# Designing a minibinder for SixA

The target is the bacterial phosphohistidine phosphatase SixA.

Target sequence: MLELYVMRHAKSSWDNLQLPDHDRPLSDRGKRNAKKICEFFVKKQIKFDLVLVSSSIRTKKTLKILQKKLEKPKKIITSKSLYLADENKIALKIKKIKKDYKKVLLINHEPAVTNLVNYLVKNKENSLFKLMNYKFPTAAFAKIVFDLDNWSKINDRTGLLKNFIRPKDI

Starting binder: MIKFIMIINIIILLILQFLIIVIRILLRILKYNPNNKDDVKKKINKKMRRVLTKMVYRLWDLKDFVRDEYEELKEEEKKKKKK

Modelled complex:
């Protein structure tokens, strides 16, 4: 059984408009909300084997906040190719994950996180799926479970949306 | 004053949503017709799709920021009416 946690980065700041988009930092509210999600993962004893994170400052800083209390994953991959990638490119990268990595956290951007979940899940009558499609807020995550033994076998509608957690739910 | 600022935010949200829709339509057109015959046109198409994708993601983050500001103002007005 494979588990994919699709997380949108925490709220970014627009205080410095001269910064390139890639380099925009987190807002204070974003930092607080990422901390709430970190505490949720710790309370639920969630451990990740692999973290895939976009190269942007806002996604890396989101991960840095999680790392303050979360157990160290076996591997962290920071990739420029995940920065503003569409869901198809992201799915191809996920298919290449070693089968040894059962719990994977992806930290990425909207609208790609919503589009990726829409591509992967089959249980679209789920109220959480509808809630997510209405708004996928910053720092929120969707948990997808696959009854598969290898990431290479993921495809459209092979996963089940098990959970969708927002900072305000905590 | 709060209601005036809330109206401005709604207008901004509508403009941002319209821009996102237009750019996503352009992305669909470019993705459908990638100009396979000409390597120069193929490279321009790919670069254009990257620029437009970056615009969509940036506008999406800004839209969510404005929406959060609107929702905070709405909560403040609701609390005033309960007093």
């Amino acid at each position: 059984m494979l588990e994919l946690y699709v997380m949108r980065h925490a709220k970014s700041s627009w205080d410095n408009l001269q910064l390139p988009d890639h380099d925009r930092p987190l807002s204070d509210r974003g930092k607080r909300n990422a901390k709430k999600i970190c505490e949720f993962f710790v309370k639920k004893q969630i451990k990740f084997d692999l973290v895939l994170v976009s190269s942007s400052i806002r996604t890396k800083k989101t991960l840095k906040i999680l790392q303050k209390k979360l157990e160290k994953p076996k591997k962290i991959i920071t990739s420029k190719s995940l920065y503003l990638a569409d869901e198809n490119k992201i799915a191809l990268k996920i298919k290449k994950i070693k089968k040894d990595y059962k719990k994977v956290l992806l930290i990425n951007h909207e609208p790609a996180v919503t589009n990726l979940v829409n591509y992967l899940v089959k249980n679209k009558e789920n109220s959480l799926f509808k809630l997510m499609n209405y708004k996928f807020p910053t720092a929120a995550f969707a948990k997808i479970v696959f009854d598969l033994d290898n990431w290479s076998k993921i495809n459209d509608r092979t996963g089940l949306l098990k959970n969708f957690i927002r900072p305000k739910d905590i | 004053m709060i209601k005036f600022i809330m109206i401005i935010n709604i207008i901004i949200l509508l403009i941002l949503q319209f821009l996102i829709i237009v750019i996503r339509i352009l992305l669909r057109i470019l993705k459908y017709n990638p100009n396979n015959k000409d390597d120069v046109k193929k490279k321009i198409n790919k670069k254009m799709r990257r620029v437009l994708t970056k615009m969509v993601y940036r506008l999406w983050d800004l839209k969510d920021f404005v929406r959060d500001e609107y929702e905070e103002l709405k909560e403040e007005e609701k609390k005033k009416k309960k007093k």

Every structure here is a computed model, and every binding outcome is a prediction drawn from such models, not a measurement.

## The binder's second helix

Round 1: What do the binder swaps K54G, V56L, Y57V and D61G do?

Prediction: Binding is essentially unchanged, so the starting binder remains the template, the design each round builds on. It has no reliable pose for comparison. In the variant, L56 rests on target P111 and V57 on target L84 and H109, while the glycines only graze the surface.

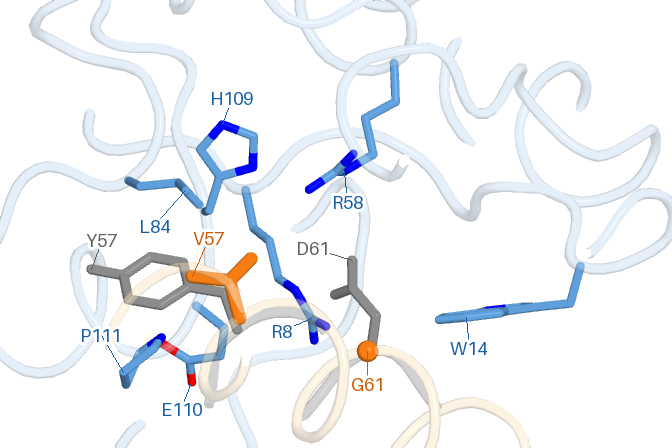
Y57V and D61G near target R8, W14, L84 and H109, with old side chains gray, new ones orange and target residues blue. Each close-up shows one of several predicted models, with close polar atoms joined by dashes; some don't hold up in repeat predictions, and the text doesn't count them.

Round 2: What happens with D64E and D68S?

Prediction: The variant is less likely to bind, by the model. One acid lengthens and another is lost, but neither design docks convincingly, so contacts cannot explain the decline.

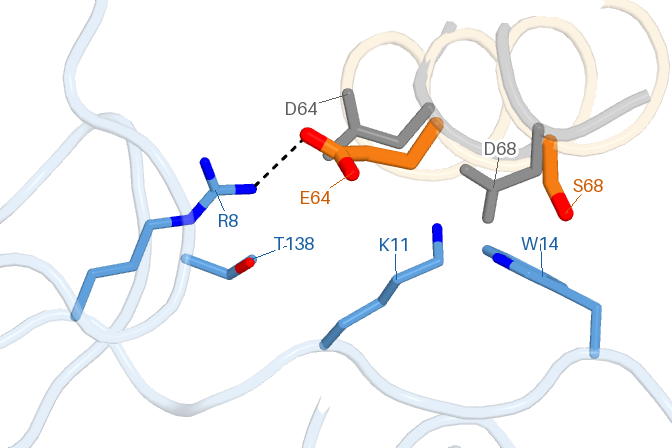
D64E and D68S near target R8 and K11, with the old binder laid onto the new pose.

Round 3: How do T53M and R58Q fare?

Prediction: This design is predicted to bind better and becomes the template. A pose emerges, with Q58 against target D21 and M53 brushing target L84. Shedding a positive charge near an arginine-rich surface may help, though neither swap is tested alone.

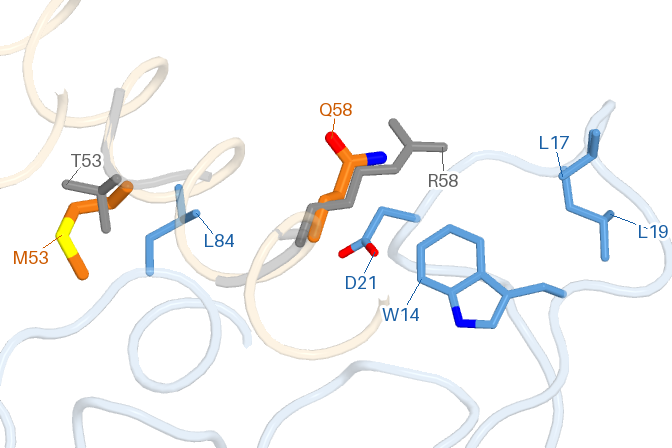
T53M and R58Q with target W14, D21 and L84.

## Around target P111 and W14

Round 4: What follows from R24N and W60K?

Prediction: Binding is reduced, and the pose becomes uncertain. Binder R24 only grazes target N115 in the template, whereas W60 lies against target E110 and P111. Trading that broad ring for a flexible, charged lysine is the likelier cause.

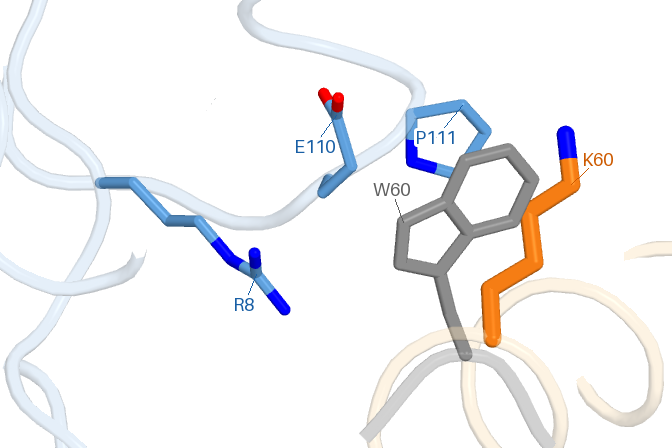
W60K beside target R8, E110 and P111.

Round 5: What about K31L, W60A, L62E and D68Q?

Prediction: This is a far poorer predicted binder, with no dependable pose. It gives up W60, the packing of L62 on target W14, and the salt bridge from D68 to target K11. Any of these could matter; K31 only skims target N88.

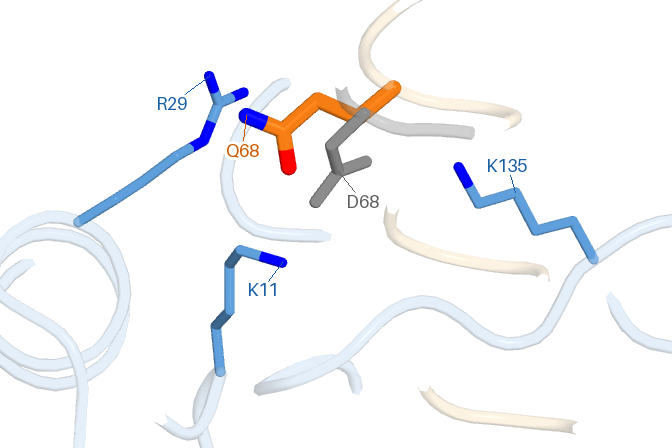
D68Q near target K11, R29 and K135.

Round 6: How do M53R and V56M compare?

Prediction: Binding stays about level, and the template is kept. R53 exchanges a faint touch on target L84 for a salt bridge to target D86, while M56 sits on target P111 as valine does. An added charge pair need not bring a net gain.

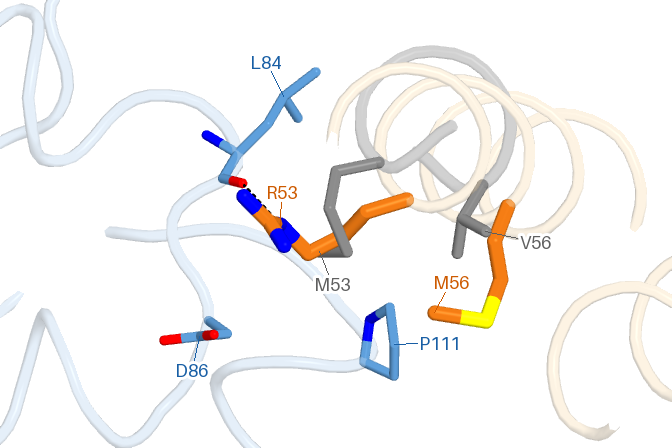
M53R and V56M with target L84, D86 and P111.

Round 7: What do M53W and F65E do?

Prediction: The variant is predicted to bind worse and has no settled pose. F65 packs against target K11 and W14 in the template, and glutamate offers no ring in its place. The bulk of tryptophan at 53 could also interfere.

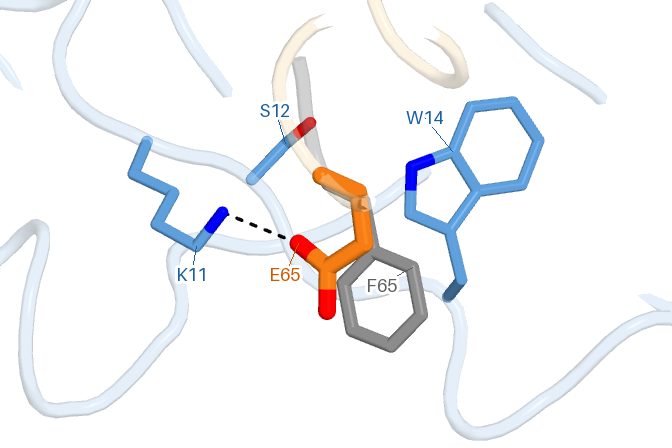
F65E near target K11, S12 and W14.

Round 8: What happens with N35K, W60P, D61G and F65H?

Prediction: By the model, binding is much less likely, and no clear pose remains. The template's D61 forms salt bridges with target R8, R24 and R58, which glycine cannot. Proline removes the W60 ring and probably distorts the helix, while F65H alters the side chain on target W14. Binder N35 has no lasting contact to lose.

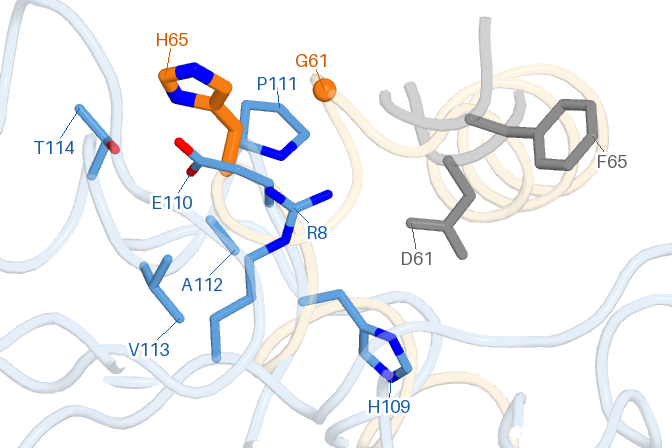
D61G and F65H with target R8, H109, E110 and P111, the variant laid onto the earlier pose.

## Between target L84 and R8

Round 9: How do K47E, Y57V, D61G and F65H fare?

Prediction: Binding is greatly improved, and all four swaps enter the template. V57 keeps tyrosine's packing on target L84 and H109, but loses its contacts with E110 and P111 and its hydrogen bond to the A85 backbone. G61 gives up the salt bridges, along with aspartate's uncomfortable closeness to target D21. H65 stays on target W14 and hydrogen-bonds to K11. Position 47 makes no steady contact.

Smaller side chains may let the helix sit closer: binder M53 now packs on target L84 and P111. Binder R24 also hydrogen-bonds to target N115, though R67 leaves target K135. No swap earns sole credit, since Y57V and D61G bring no gain in round 1's combination. The result does point toward W60P as round 8's main problem.

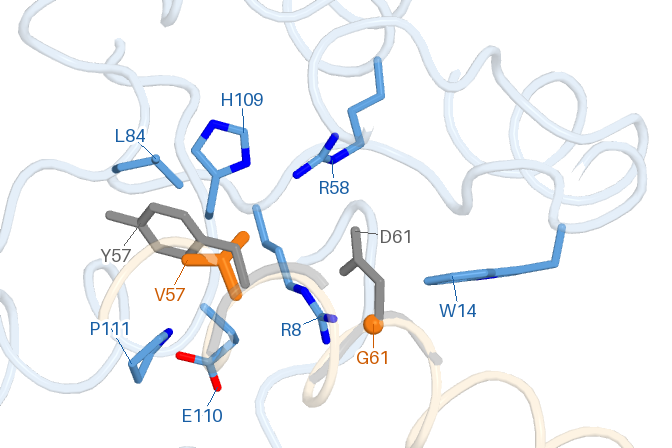
Y57V and D61G among target R8, W14, R58, L84 and H109.

Round 10: What follows from K54P and L62M?

Prediction: The design is predicted to bind far worse. P54 still meets target L84, and M62 still meets W14. Binder R49 gains a salt bridge to target D86, but the R24–N115 and M53–P111 contacts disappear. A proline-strained helix is a plausible cause, although methionine may also fit less well.

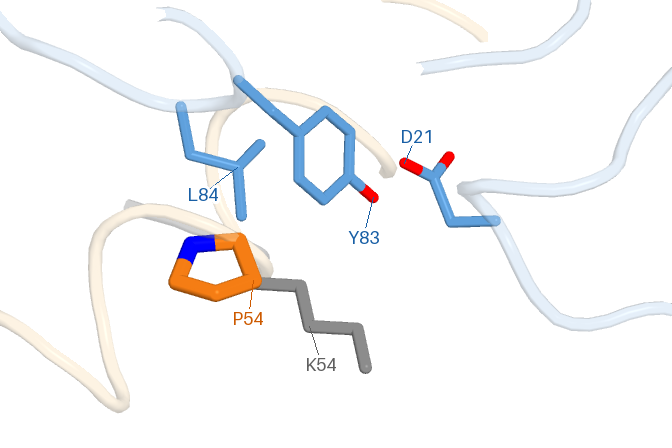
K54P near target D21, Y83 and L84.

Round 11: What about K31N and G61S?

Prediction: This is a poorer predicted binder. S61 adds a hydrogen bond to target R24, while N31 loses lysine's light contact around target D86. The same R24–N115 and M53–P111 contacts vanish, so even serine may nudge the helix out of place.

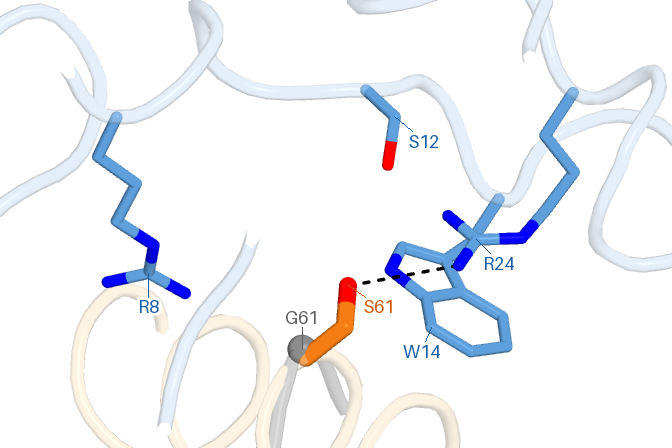
G61S with target R8, W14 and R24.

Round 12: What do L62R and D64L do?

Prediction: Binding is sharply reduced, and the model cannot place the binder reliably. Leucine cannot replace D64's salt bridge to target R8, and arginine puts a charge where L62 packs on target W14. Both probably suit this positively charged region poorly.

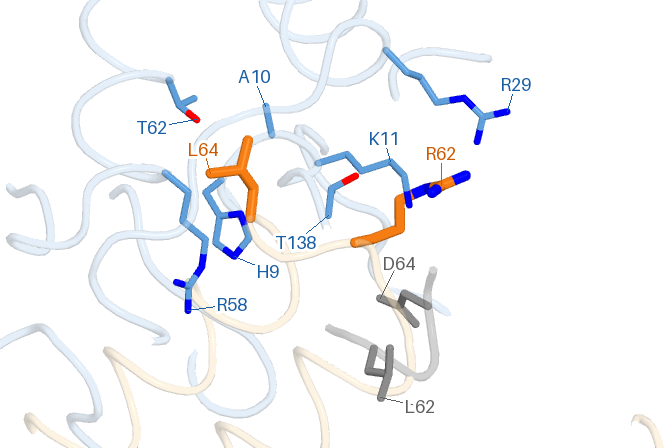
L62R and D64L near target K11, R29 and R58, the variant laid onto the earlier pose.

## Target D86 and the wider interface

Round 13: What happens with L27W and E72D?

Prediction: The design is more likely to bind, by the model, and takes over as template. W27 reaches from the first helix to target D86, where leucine has no steady contact. The shorter D72 preserves the salt bridge to target R29. Binder R67 regains target K135, while M53 slips off P111. The added tryptophan surface may explain the gain, but the swaps are not separated.

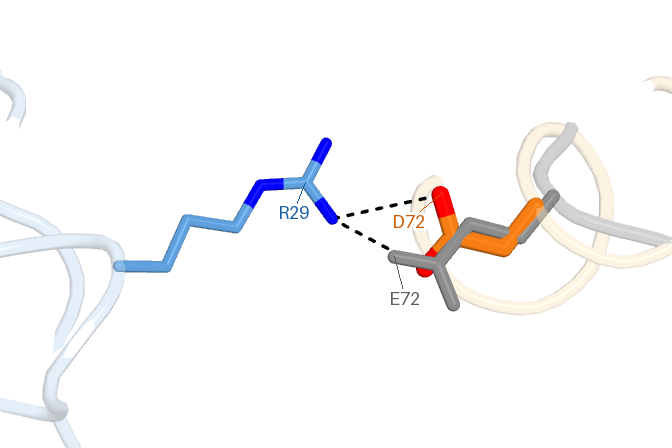
E72D beside target R29.

Round 14: How do M53Q and L62F fare?

Prediction: The variant is a much poorer predicted binder. Q53 still lies on target L84 and F62 on W14, so those contacts explain little, though binder K31 loses its salt bridge to target D86. Every replacement of L62 accompanies a large drop, suggesting that leucine's shape matters, but each comes with other swaps.

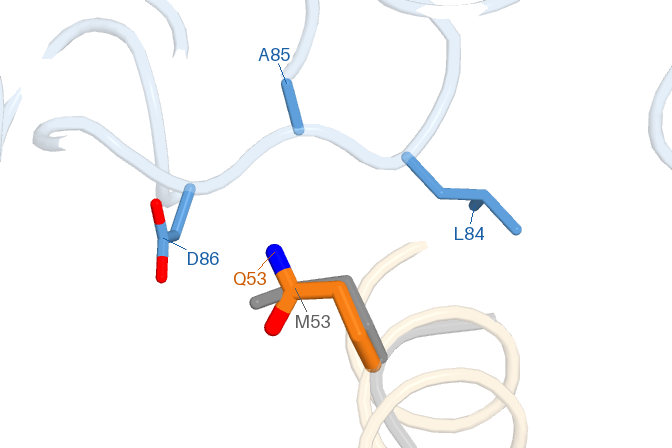
M53Q near target L84, A85 and D86.

Round 15: What follows from R50I and G61I?

Prediction: It is predicted to bind much worse, with no trustworthy pose. Binder R50 packs on target L84 in the template, and G61 just skirts target R8 and W14. Branched isoleucine probably crowds that spot, consistent with the serine result, though losing R50 may contribute.

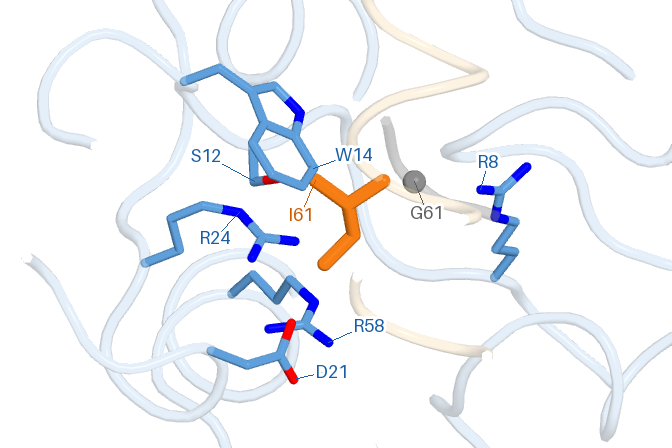
G61I among target R8, W14, D21, R24 and R58, the variant laid onto the earlier pose.

Round 16: What about R24Y and K31R?

Prediction: Binding is practically unchanged, so the template stands. R31 keeps lysine's salt bridge to target D86. Y24 only brushes target N115, whereas arginine rests on P111, suggesting that this contact is dispensable.

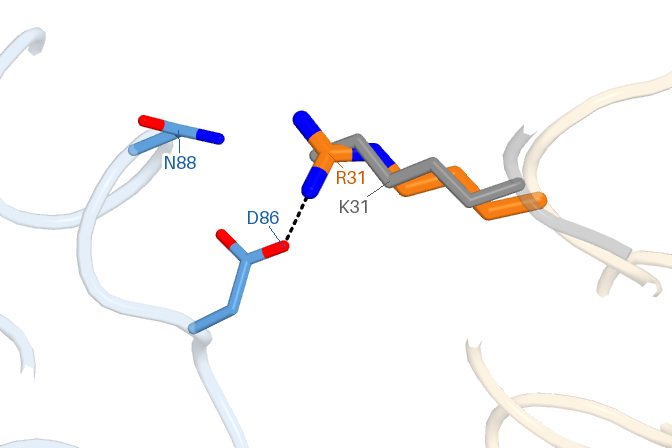
K31R near target D86 and N88.

## What SixA asks of a binder

The best design comes from round 13 and carries L27W, K47E, T53M, Y57V, R58Q, D61G, F65H and E72D. It is predicted to bind far better than the starting binder, with a confidently modelled interface.

Final binder: MIKFIMIINIIILLILQFLIIVIRILWRILKYNPNNKDDVKKKINKEMRRVLMKMVVQLWGLKDHVRDEYEDLKEEEKKKKKK

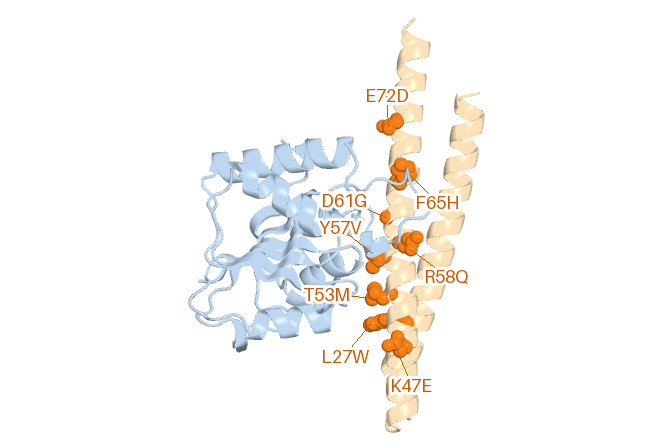
The final complex, with the target pale blue, the binder pale orange and the changed side chains as orange spheres.

The predictions favor an unbroken second helix that covers the target's nonpolar patches. Binder R50, M53, K54 and V57 gather on target L84, while V56 and the large ring of W60 cover P111. Neutral Q58, aliphatic L62 and H65 surround target W14. Compact side chains, valine at 57 and glycine at 61, appear to suit this arrangement.

They also favor matched charges: acids at binder positions 64, 68 and 72 face target R8, K11 and R29. From the first helix, a large aromatic at 27 and lysine or arginine at 31 meet target D86.

The predictions argue against prolines in the second helix, replacing W60 or L62, enlarging G61, and removing the acids at 64 and 68. These lessons are inferred from combined swaps. Across them, overall fit seems to count for more than any added salt bridge or hydrogen bond.